The starting design is a nanobody that lies along a helix of its target, the Arabidopsis vesicle-fusing ATPase, and reaches the loop that follows. All structures and outcomes described here come from computation, and none has been checked by experiment.

Target sequence, which may be a single domain of the protein: MAGARSKADVTSPLRYDERLRILEAATEKMRKEGALDSNLNLGVIASRTVNYDRPELELLVRLAQGNALSTQLLRKRGDPTTEGLKLTIGDFTSAMVDVKPASENESSSSSP

Starting nanobody: EVQLVESGGGLVQAGGSLRLSCVASGITVKDYAMAWYRQPPGNERDWVATIVLRRIFYADSVKGRFTVSRDNAKNTLYLQMNSLEPEDTATYYCWDAFDNIWGQGTLVTVSS

The two are predicted to dock like this:
């Protein structure tokens, strides 16, 4: 009963709690540096990332961080710094436009 | 492990050009937020340029003279520096924003 998982499920979609753990792990350094917006709820991100695998979730975090940096650079107009950088839910929402689960990436996106 | 190696620095006359390279291992430059910084002798590091996703940002002091590009096949970030001025003399560093990893730097000296 110790919750051992079968190796046969390696390709199964990640559950919500697994996606949440991946997002928490991927943002842990930023959280320790005070770089997460106080209103950022990773549970919301996990609920919106159904069918994302671990590499896709990790890429999502990297692109969200990139969006946050881009926003800071536009607002400051001076030398950029990671000091005071805040990762927001909007940064993730924008990143989801660029990162899709593999099943969606197989399609041509020429039509709406 | 992430490793960044800068090269291409040297001595150049004012008005000249150089191209710096930053070869990355342990990351894929096309998916990362990366930047060029420079440290003039006896001064703090100054931001030069940032590339994140498809956006490129430049410090005002280098706009129109410096260009950032990537070669994904070589996993390399470039800084093309044109119309060099003595004030551009510095050690130039490549930076991986997500991992907070710096290269060891390459020295550019611009003689009048």
């Amino acid at each position: 009963m110790a919750g051992a998982r079968s190796k046969a499920d390696v390709t199964s979609p990640l559950r919500y709690d697994e996606r949440l753990r991946i997002l928490e792990a991927a943002t842990e350094k930023m959280r320790k540096e005070g770089a997460l917006d106080s209103n950022l709820n990773l549970g919301v991100i996990a609920s919106r990332t159904v069918n994302y695998d671990r590499p896709e979730l990790e890429l999502l975090v990297r692109l969200a961080q990139g969006n946050a940096l881009s926003t800071q650079l536009l607002r400051k107009r001076g030398d950029p710094t990671t000091e005071g950088l805040k990762l927001t839910i909007g940064d993730f929402t924008s990143a989801m436009v660029d990162v899709k689960p593999a099943s969606e990436n197989e399609s041509s996106s020429s039509s709406p | 492990e992430v490793q960044l190696v800068e090269s291409g620095g040297g001595l150049v006359q004012a008005g000249g050009s150089l191209r710096l390279s930053c070869v990355a291992s342990g990351i894929t430059v096309k998916d990362y937020a990366m930047a060029w910084y420079r440290q003039p002798p006896g001064n703090e590091r100054d931001w030069v340029a940032t590339i994140v996703l498809r956006r490129i940002f430049y410090a005002d002091s280098v706009k129109g003279r410096f260009t950032v590009s990537r070669d994904n096949a070589k996993n390399t970030l470039y800084l093309q520096m044109n119309s060099l001025e003595p004030e551009d003399t510095a050690t130039y560093y490549c930076w991986d924003a997500f991992d907070n990893i710096w290269g060891q730097g390459t020295l550019v000296t611009v003689s009048s």

Residues are numbered sequentially along each chain, not by an antibody scheme. In the binder's CDR1, Asp31 rests on target Leu59 and Tyr32 on target Arg62. CDR2 follows the target helix, with Leu53 on Leu63, Val52 on Gly66, Thr50 on Leu73, and Phe57 on Leu73 and Leu74. Phe98 of CDR3 covers target Gln65 and Gly66, while framework Trp47 meets Pro80 in the target loop. This design is the first parent, and a mutant replaces its parent only by outperforming it.

The first mutant is Trp95His/Phe98His, in CDR3. Trp95 has no lasting contact with the target, whereas Phe98 lies on Gln65 and Gly66. Predicted binding is essentially unchanged, and the parent stays. His95 also finds no steady partner, while His98 sits against target Arg62 and Gln65 and hydrogen-bonds to the Arg62 backbone. The smaller ring may make up in polar contact what it gives away in hydrophobic surface.

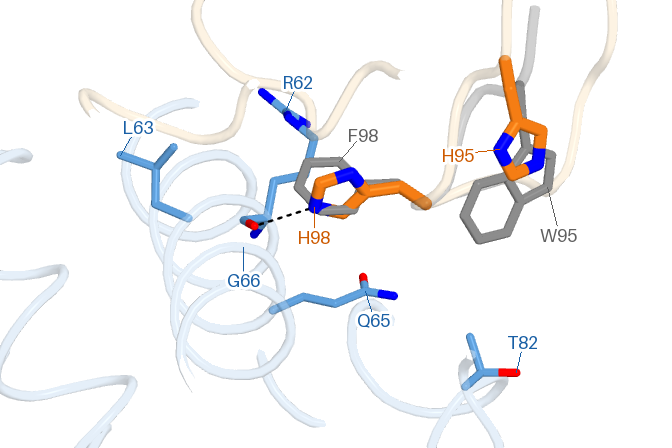
Trp95His/Phe98His near target Arg62, Gln65 and Gly66, with old side chains in gray, new ones in orange and target residues in blue. Dashes in these pictures mark polar contacts in a single prediction; only those that persist from model to model count as bonds in the text.

Val52Arg/Phe98Tyr changes the valine over target Gly66 and the ring on Gln65 and Gly66. Computed binding goes down, and the edits are dropped. The mutant cannot be placed reliably on the target, so its contacts are unknown. One possibility is that arginine is too long and polar for a spot where valine approaches the helix closely.

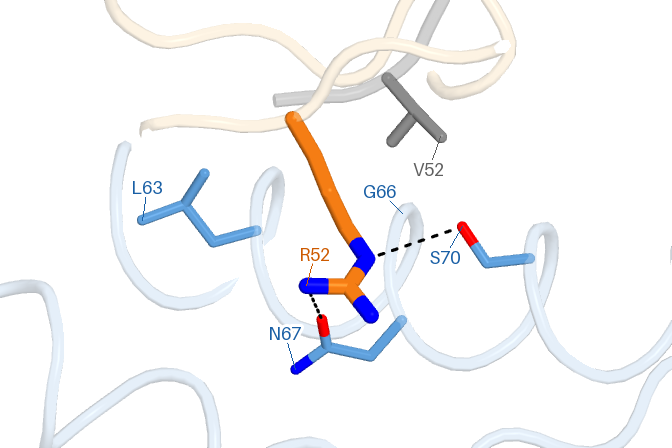
Val52Arg with target Leu63, Gly66, Asn67 and Ser70.

Tyr32His replaces the CDR1 ring that leans on target Arg62. The predicted effect is neutral, so tyrosine stays. Histidine only grazes Arg62, and the binder shifts, taking Trp47 off target Pro80 and Phe57 off Leu73. The contacts do not explain why these losses cost so little.

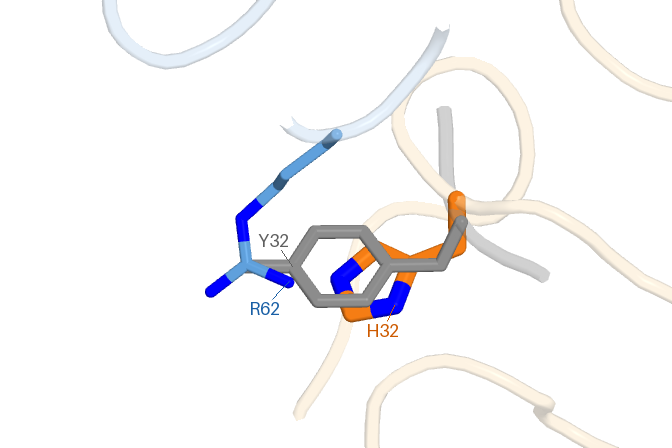
Tyr32His beside target Arg62.

Val52Arg/Phe98Ser again edits the binder residues that share target Gly66, this time removing the ring that also covers Gln65. The pair is computed to be unfavorable and is discarded. Again no dependable binding arrangement emerges. Arg52 is the common suspect in both failures, although it is never tested alone.

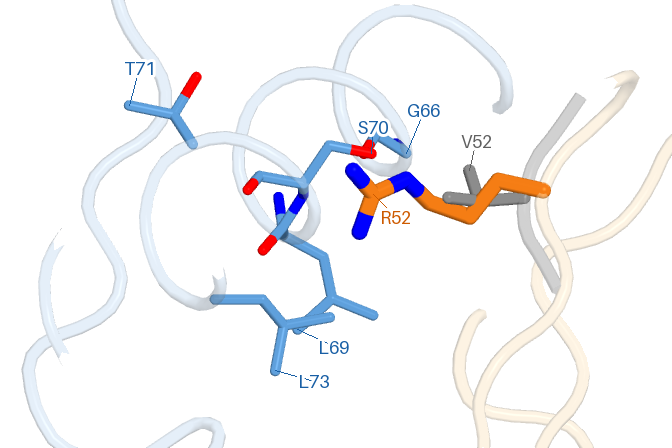
Val52Arg, laid onto the parent's pose, near target Gly66, Leu69, Ser70 and Leu73.

Leu53Ile moves the branch point of the CDR2 side chain that touches target Leu63. Predicted binding stays about level, and the edit is not kept. Isoleucine still meets Leu63, while a shift in pose brings binder Trp95 onto target Leu69 and separates Phe57 from Leu73. The two hydrophobic isomers seem to serve about equally here.

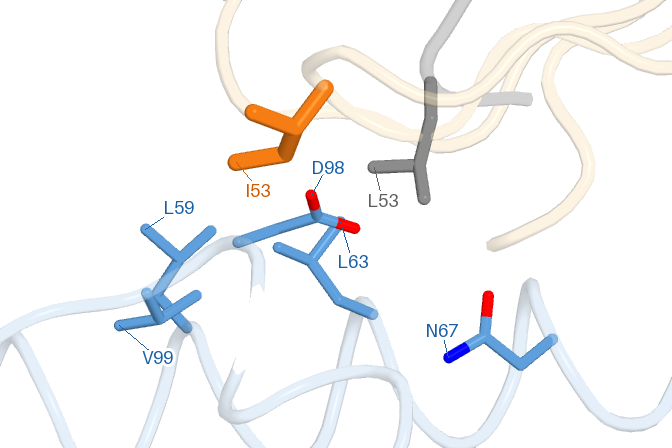
Leu53Ile among target Leu59, Leu63, Asn67 and Asp98.

Leu53Arg/Arg54Gly replaces the same leucine on target Leu63, along with a neighboring arginine that only brushes target Asp98. Computed binding goes up sharply, and this mutant becomes the parent. Arg53 lies along target Leu63 and Gly66, hydrogen-bonds to Asn67 and forms a salt bridge with Asp98. Gly54 makes no persistent contact. Arginine probably suits position 53 because its aliphatic stem does the leucine's job while its charged tip reaches polar partners. Glycine may also help the loop adjust, so the gain belongs to the pair.

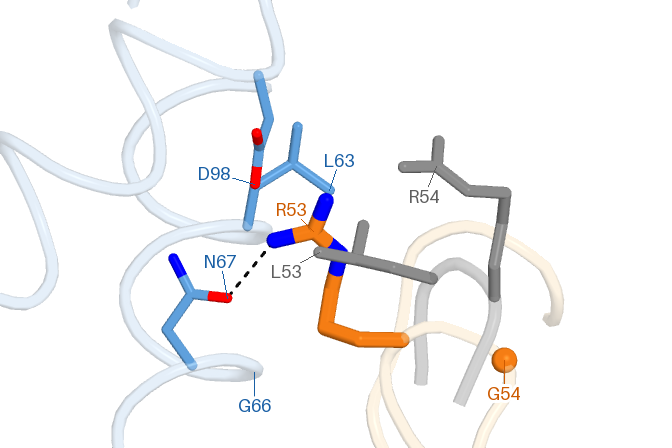
Leu53Arg/Arg54Gly with target Leu63, Gly66, Asn67 and Asp98.

Tyr32Asp puts a short acid in place of the ring against target Arg62. The edit is predicted to stabilize the complex and is carried forward. Asp32 stays in contact with Arg62 and adds a salt bridge to it. Pairing with the arginine's charged end appears more useful than the contact offered by tyrosine or histidine.

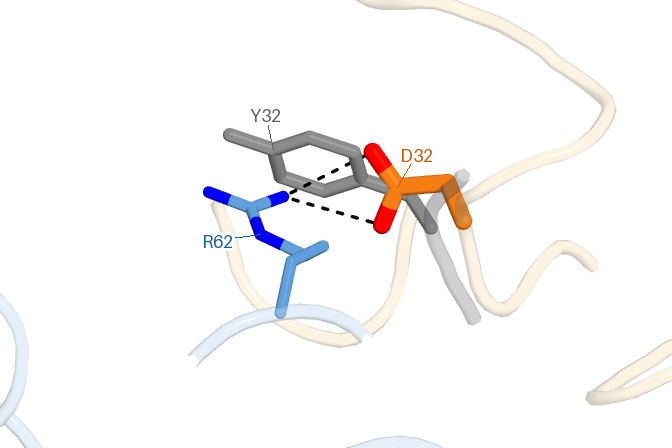
Tyr32Asp beside target Arg62.

Asp32Asn/Ala97Phe neutralizes that partner of target Arg62 and enlarges a CDR3 alanine that scarcely reaches target Leu69. Predicted binding is improved, and both edits enter the parent. Asn32 holds Arg62 through a hydrogen bond, and Phe97 spreads across target Leu69 and the loop residues Pro80, Thr81 and Thr82. Binder Trp47 also gains target Asp79, and binder Phe98 gains Leu85. Filling the space between helix and loop is a plausible source of the gain, though neither edit is made alone.

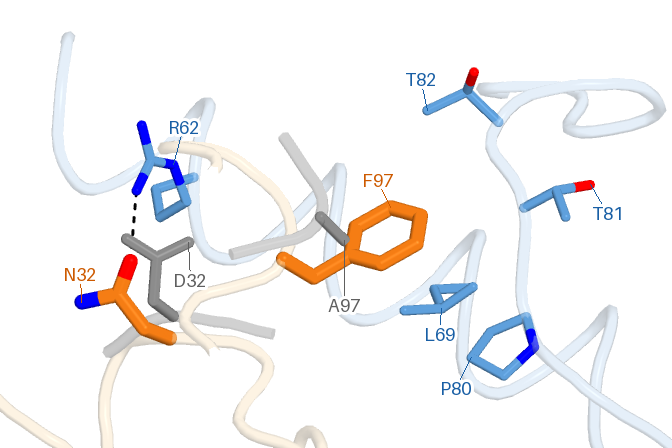
Asp32Asn/Ala97Phe with target Arg62, Leu69, Pro80, Thr81 and Thr82.

Phe57Tyr/Phe98Pro adds a hydroxyl to the ring on target Leu73 and Leu74, and removes the ring that now touches Arg62, Gln65, Leu69 and Leu85. The predicted effect is strongly negative, and the parent stands. Tyr57 keeps both leucines and hydrogen-bonds to target Ser70, but Pro98 reaches only Met30 and Gln65. Although binder Trp47 and Phe97 pick up contacts, Val52 leaves target Ser70, and Arg53 loses Gly66 and its hydrogen bond to Asn67. The damage may reflect both lost aromatic packing in CDR3 and a loosened CDR2.

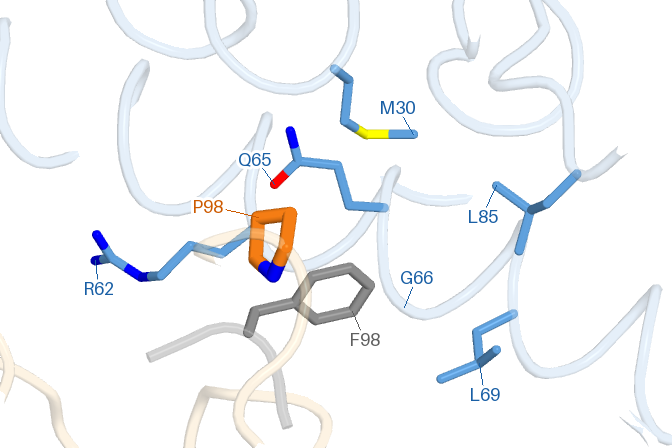
Phe98Pro among target Met30, Arg62, Gln65, Leu69 and Leu85.

Asn32Val/Phe98Pro combines the same replacement of the ring on target Leu69 and Leu85 with a change to the amide that hydrogen-bonds to Arg62. Predicted binding is reduced, and neither edit is kept. Val32 touches Arg62, but its side chain cannot hydrogen-bond. Pro98 again meets target Met30 and Gln65, and binder Phe97 trades Pro80 and Thr81 for Met30, Gln65 and Leu85. Proline, which restricts the backbone and offers little surface, is a likely liability in both mutants.

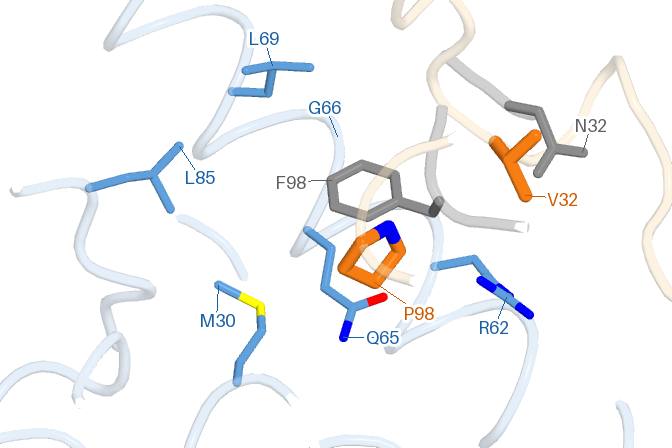
Asn32Val/Phe98Pro with target Met30, Arg62, Gln65 and Leu69.

Asp99Gln removes the charge from a CDR3 residue that forms a salt bridge with target Arg62. Computed binding hardly moves, and aspartate is retained. Gln99 makes only glancing contact with target Lys29, and Arg62 also loses its hydrogen bond from binder Asn32 and its contact with Phe98. The salt bridge thus looks dispensable, for reasons the contacts do not reveal.

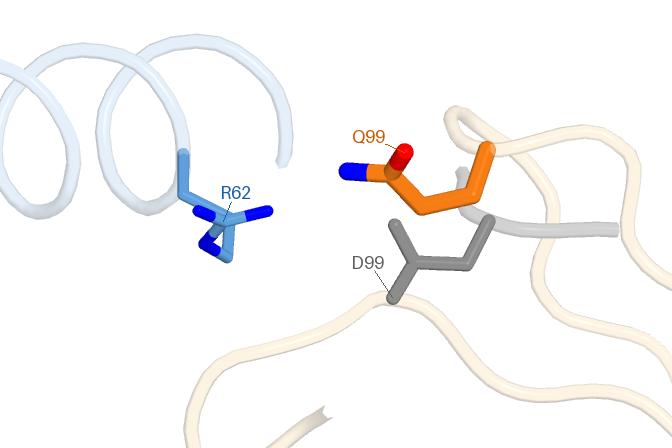
Asp99Gln near target Arg62.

Arg53Lys/Phe57Asp alters both the arginine that engages target Leu63, Gly66, Asn67 and Asp98 and the ring covering Leu73 and Leu74. It is predicted to destabilize the complex severely and is set aside. Lys53 touches Leu63 and Asp98 without the salt bridge or the hydrogen bond to Asn67. Asp57 hydrogen-bonds to target Ser70 and keeps Leu74 but loses Leu73. The binder shifts, with Trp47 moving from the target loop onto those leucines, Tyr37 meeting Pro80, and Thr50 leaving Leu73. Lysine probably cannot reproduce arginine's bonding geometry, and an acid is a poor cover for leucines, but their shares of the loss cannot be separated.

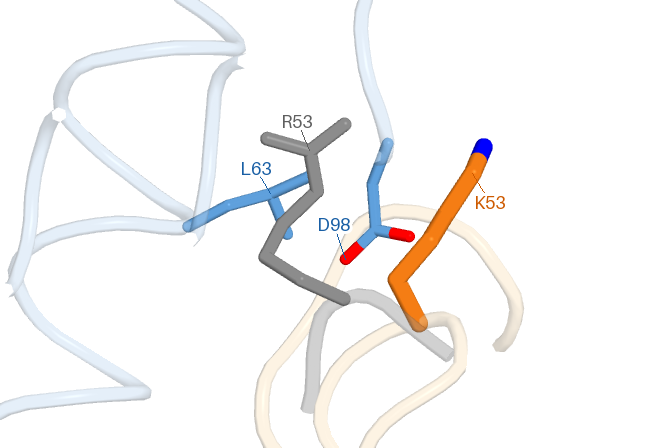
Arg53Lys with target Leu63 and Asp98, the parent laid onto the mutant's pose.

Phe97Trp enlarges the ring lying between target Leu69 and the loop from Pro80 to Thr82. The edit is computed to be neutral, leaving phenylalanine in place. Trp97 keeps Leu69 and Thr82 and exchanges Pro80 and Thr81 for Gln65 and Leu85. Meanwhile binder Phe98 loses target Leu69 and Leu85, and Trp47 loses Asp79. The larger ring seems mostly to take over surface that its neighbor already covers.

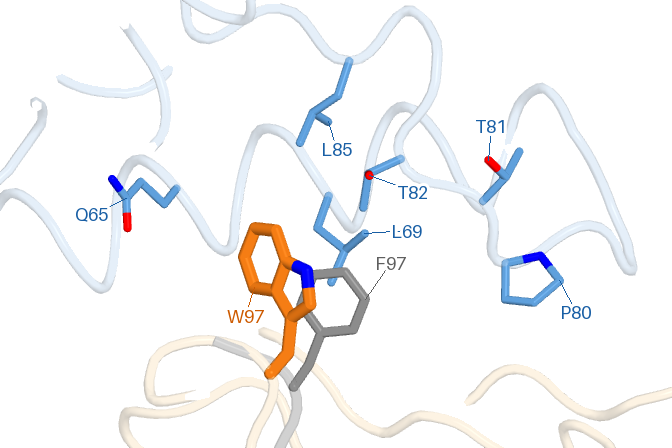
Phe97Trp with target Gln65, Leu69, Pro80, Thr82 and Leu85.

Arg53Leu restores the original residue where arginine lies along the helix and bonds to target Asn67 and Asp98. Computed binding goes down, so arginine stays. Leucine still touches target Leu63, Gly66 and Asn67 but makes neither the hydrogen bond nor the salt bridge. Farther away, binder Asp99 gains a backbone hydrogen bond with target Lys29, and Phe98 leaves Arg62. Because Gly54 remains, this mutant isolates the value of Arg53 and suggests that it lies in the polar tip.

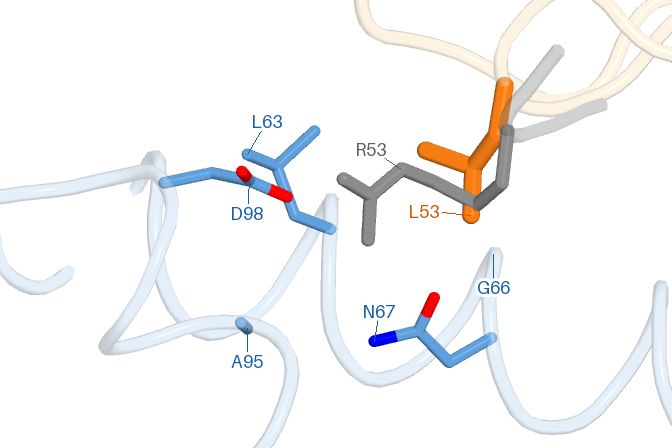
Arg53Leu among target Leu63, Gly66, Asn67 and Asp98.

Ala33Thr/Phe98Leu enlarges a CDR1 alanine at the edge of target Leu69 and puts an aliphatic side chain in place of the ring on Arg62, Gln65, Leu69 and Leu85. The combination is computed to be unfavorable and is not adopted. Thr33 settles on Leu69, while Leu98 retains only Arg62 and Gln65. New contacts from binder Trp95 to target Pro80 and from Phe97 to Leu85 apparently do not compensate. A preference for a flat ring at position 98 would fit, though threonine may contribute to the loss.

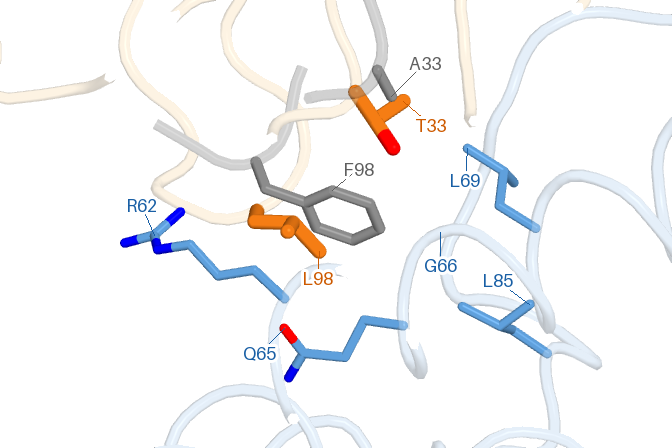
Ala33Thr/Phe98Leu with target Arg62, Gln65, Leu69 and Leu85.

Asn32Asp/Phe98Trp returns an acid to the position that hydrogen-bonds to target Arg62 and enlarges the ring spanning Arg62, Gln65, Leu69 and Leu85. Predicted binding is about unchanged, and the parent is kept. Asp32 recovers its salt bridge, and Trp98 preserves the phenylalanine's partners while adding target Met30. Binder Trp95 also reaches target Pro80. Unless opposing effects cancel, both positions seem to tolerate these close relatives.

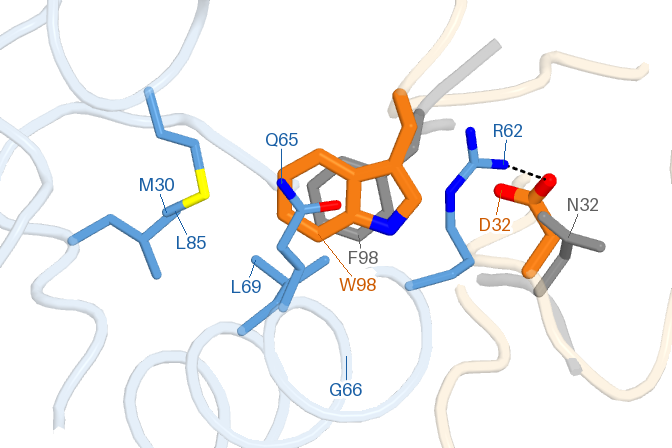
Asn32Asp/Phe98Trp with target Met30, Arg62, Gln65, Leu69 and Leu85.

The best design overall is Tyr32Asn/Leu53Arg/Arg54Gly/Ala97Phe. Its predicted binding is greatly improved over the start, and its interface is modelled with confidence.

Final sequence: EVQLVESGGGLVQAGGSLRLSCVASGITVKDNAMAWYRQPPGNERDWVATIVRGRIFYADSVKGRFTVSRDNAKNTLYLQMNSLEPEDTATYYCWDFFDNIWGQGTLVTVSS

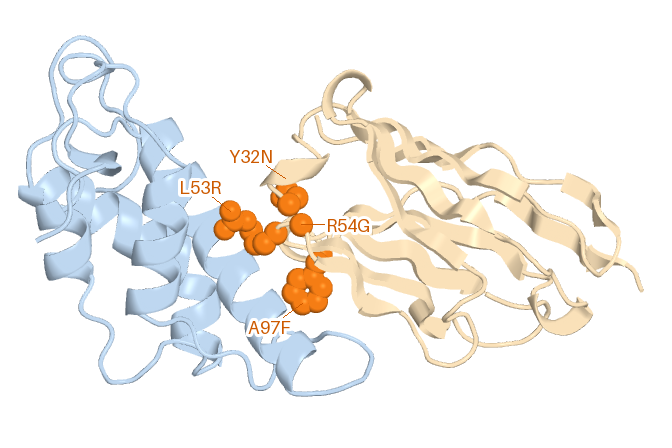
The whole final complex, with the target in pale blue, the binder in pale orange and the side chains that differ from the start as orange spheres.

The predictions favor a binder that covers the hydrophobic face of the target helix and pairs with the polar residues beside it. The clearest preference is for arginine at binder position 53, here next to Gly54, lying over target Leu63 and reaching Asn67 and Asp98. At position 32 they favor aspartate or asparagine facing target Arg62, whereas the charge at binder position 99 appears optional. Phenylalanine or tryptophan suits binder positions 97 and 98, which together cover target Gln65, Leu69, Leu85 and the loop around Thr82, with no predicted gain from the larger ring. The best design also keeps Val52 close to target Gly66, Phe57 on Leu73 and Leu74, Arg55 hydrogen-bonded to Ser70, and Trp47 on the loop at Pro80.

The predictions argue against returning binder position 53 to leucine. On the less certain evidence of paired edits, they also disfavor arginine at 52, lysine at 53 together with an acid at 57, and proline or leucine in place of the aromatic ring at 98.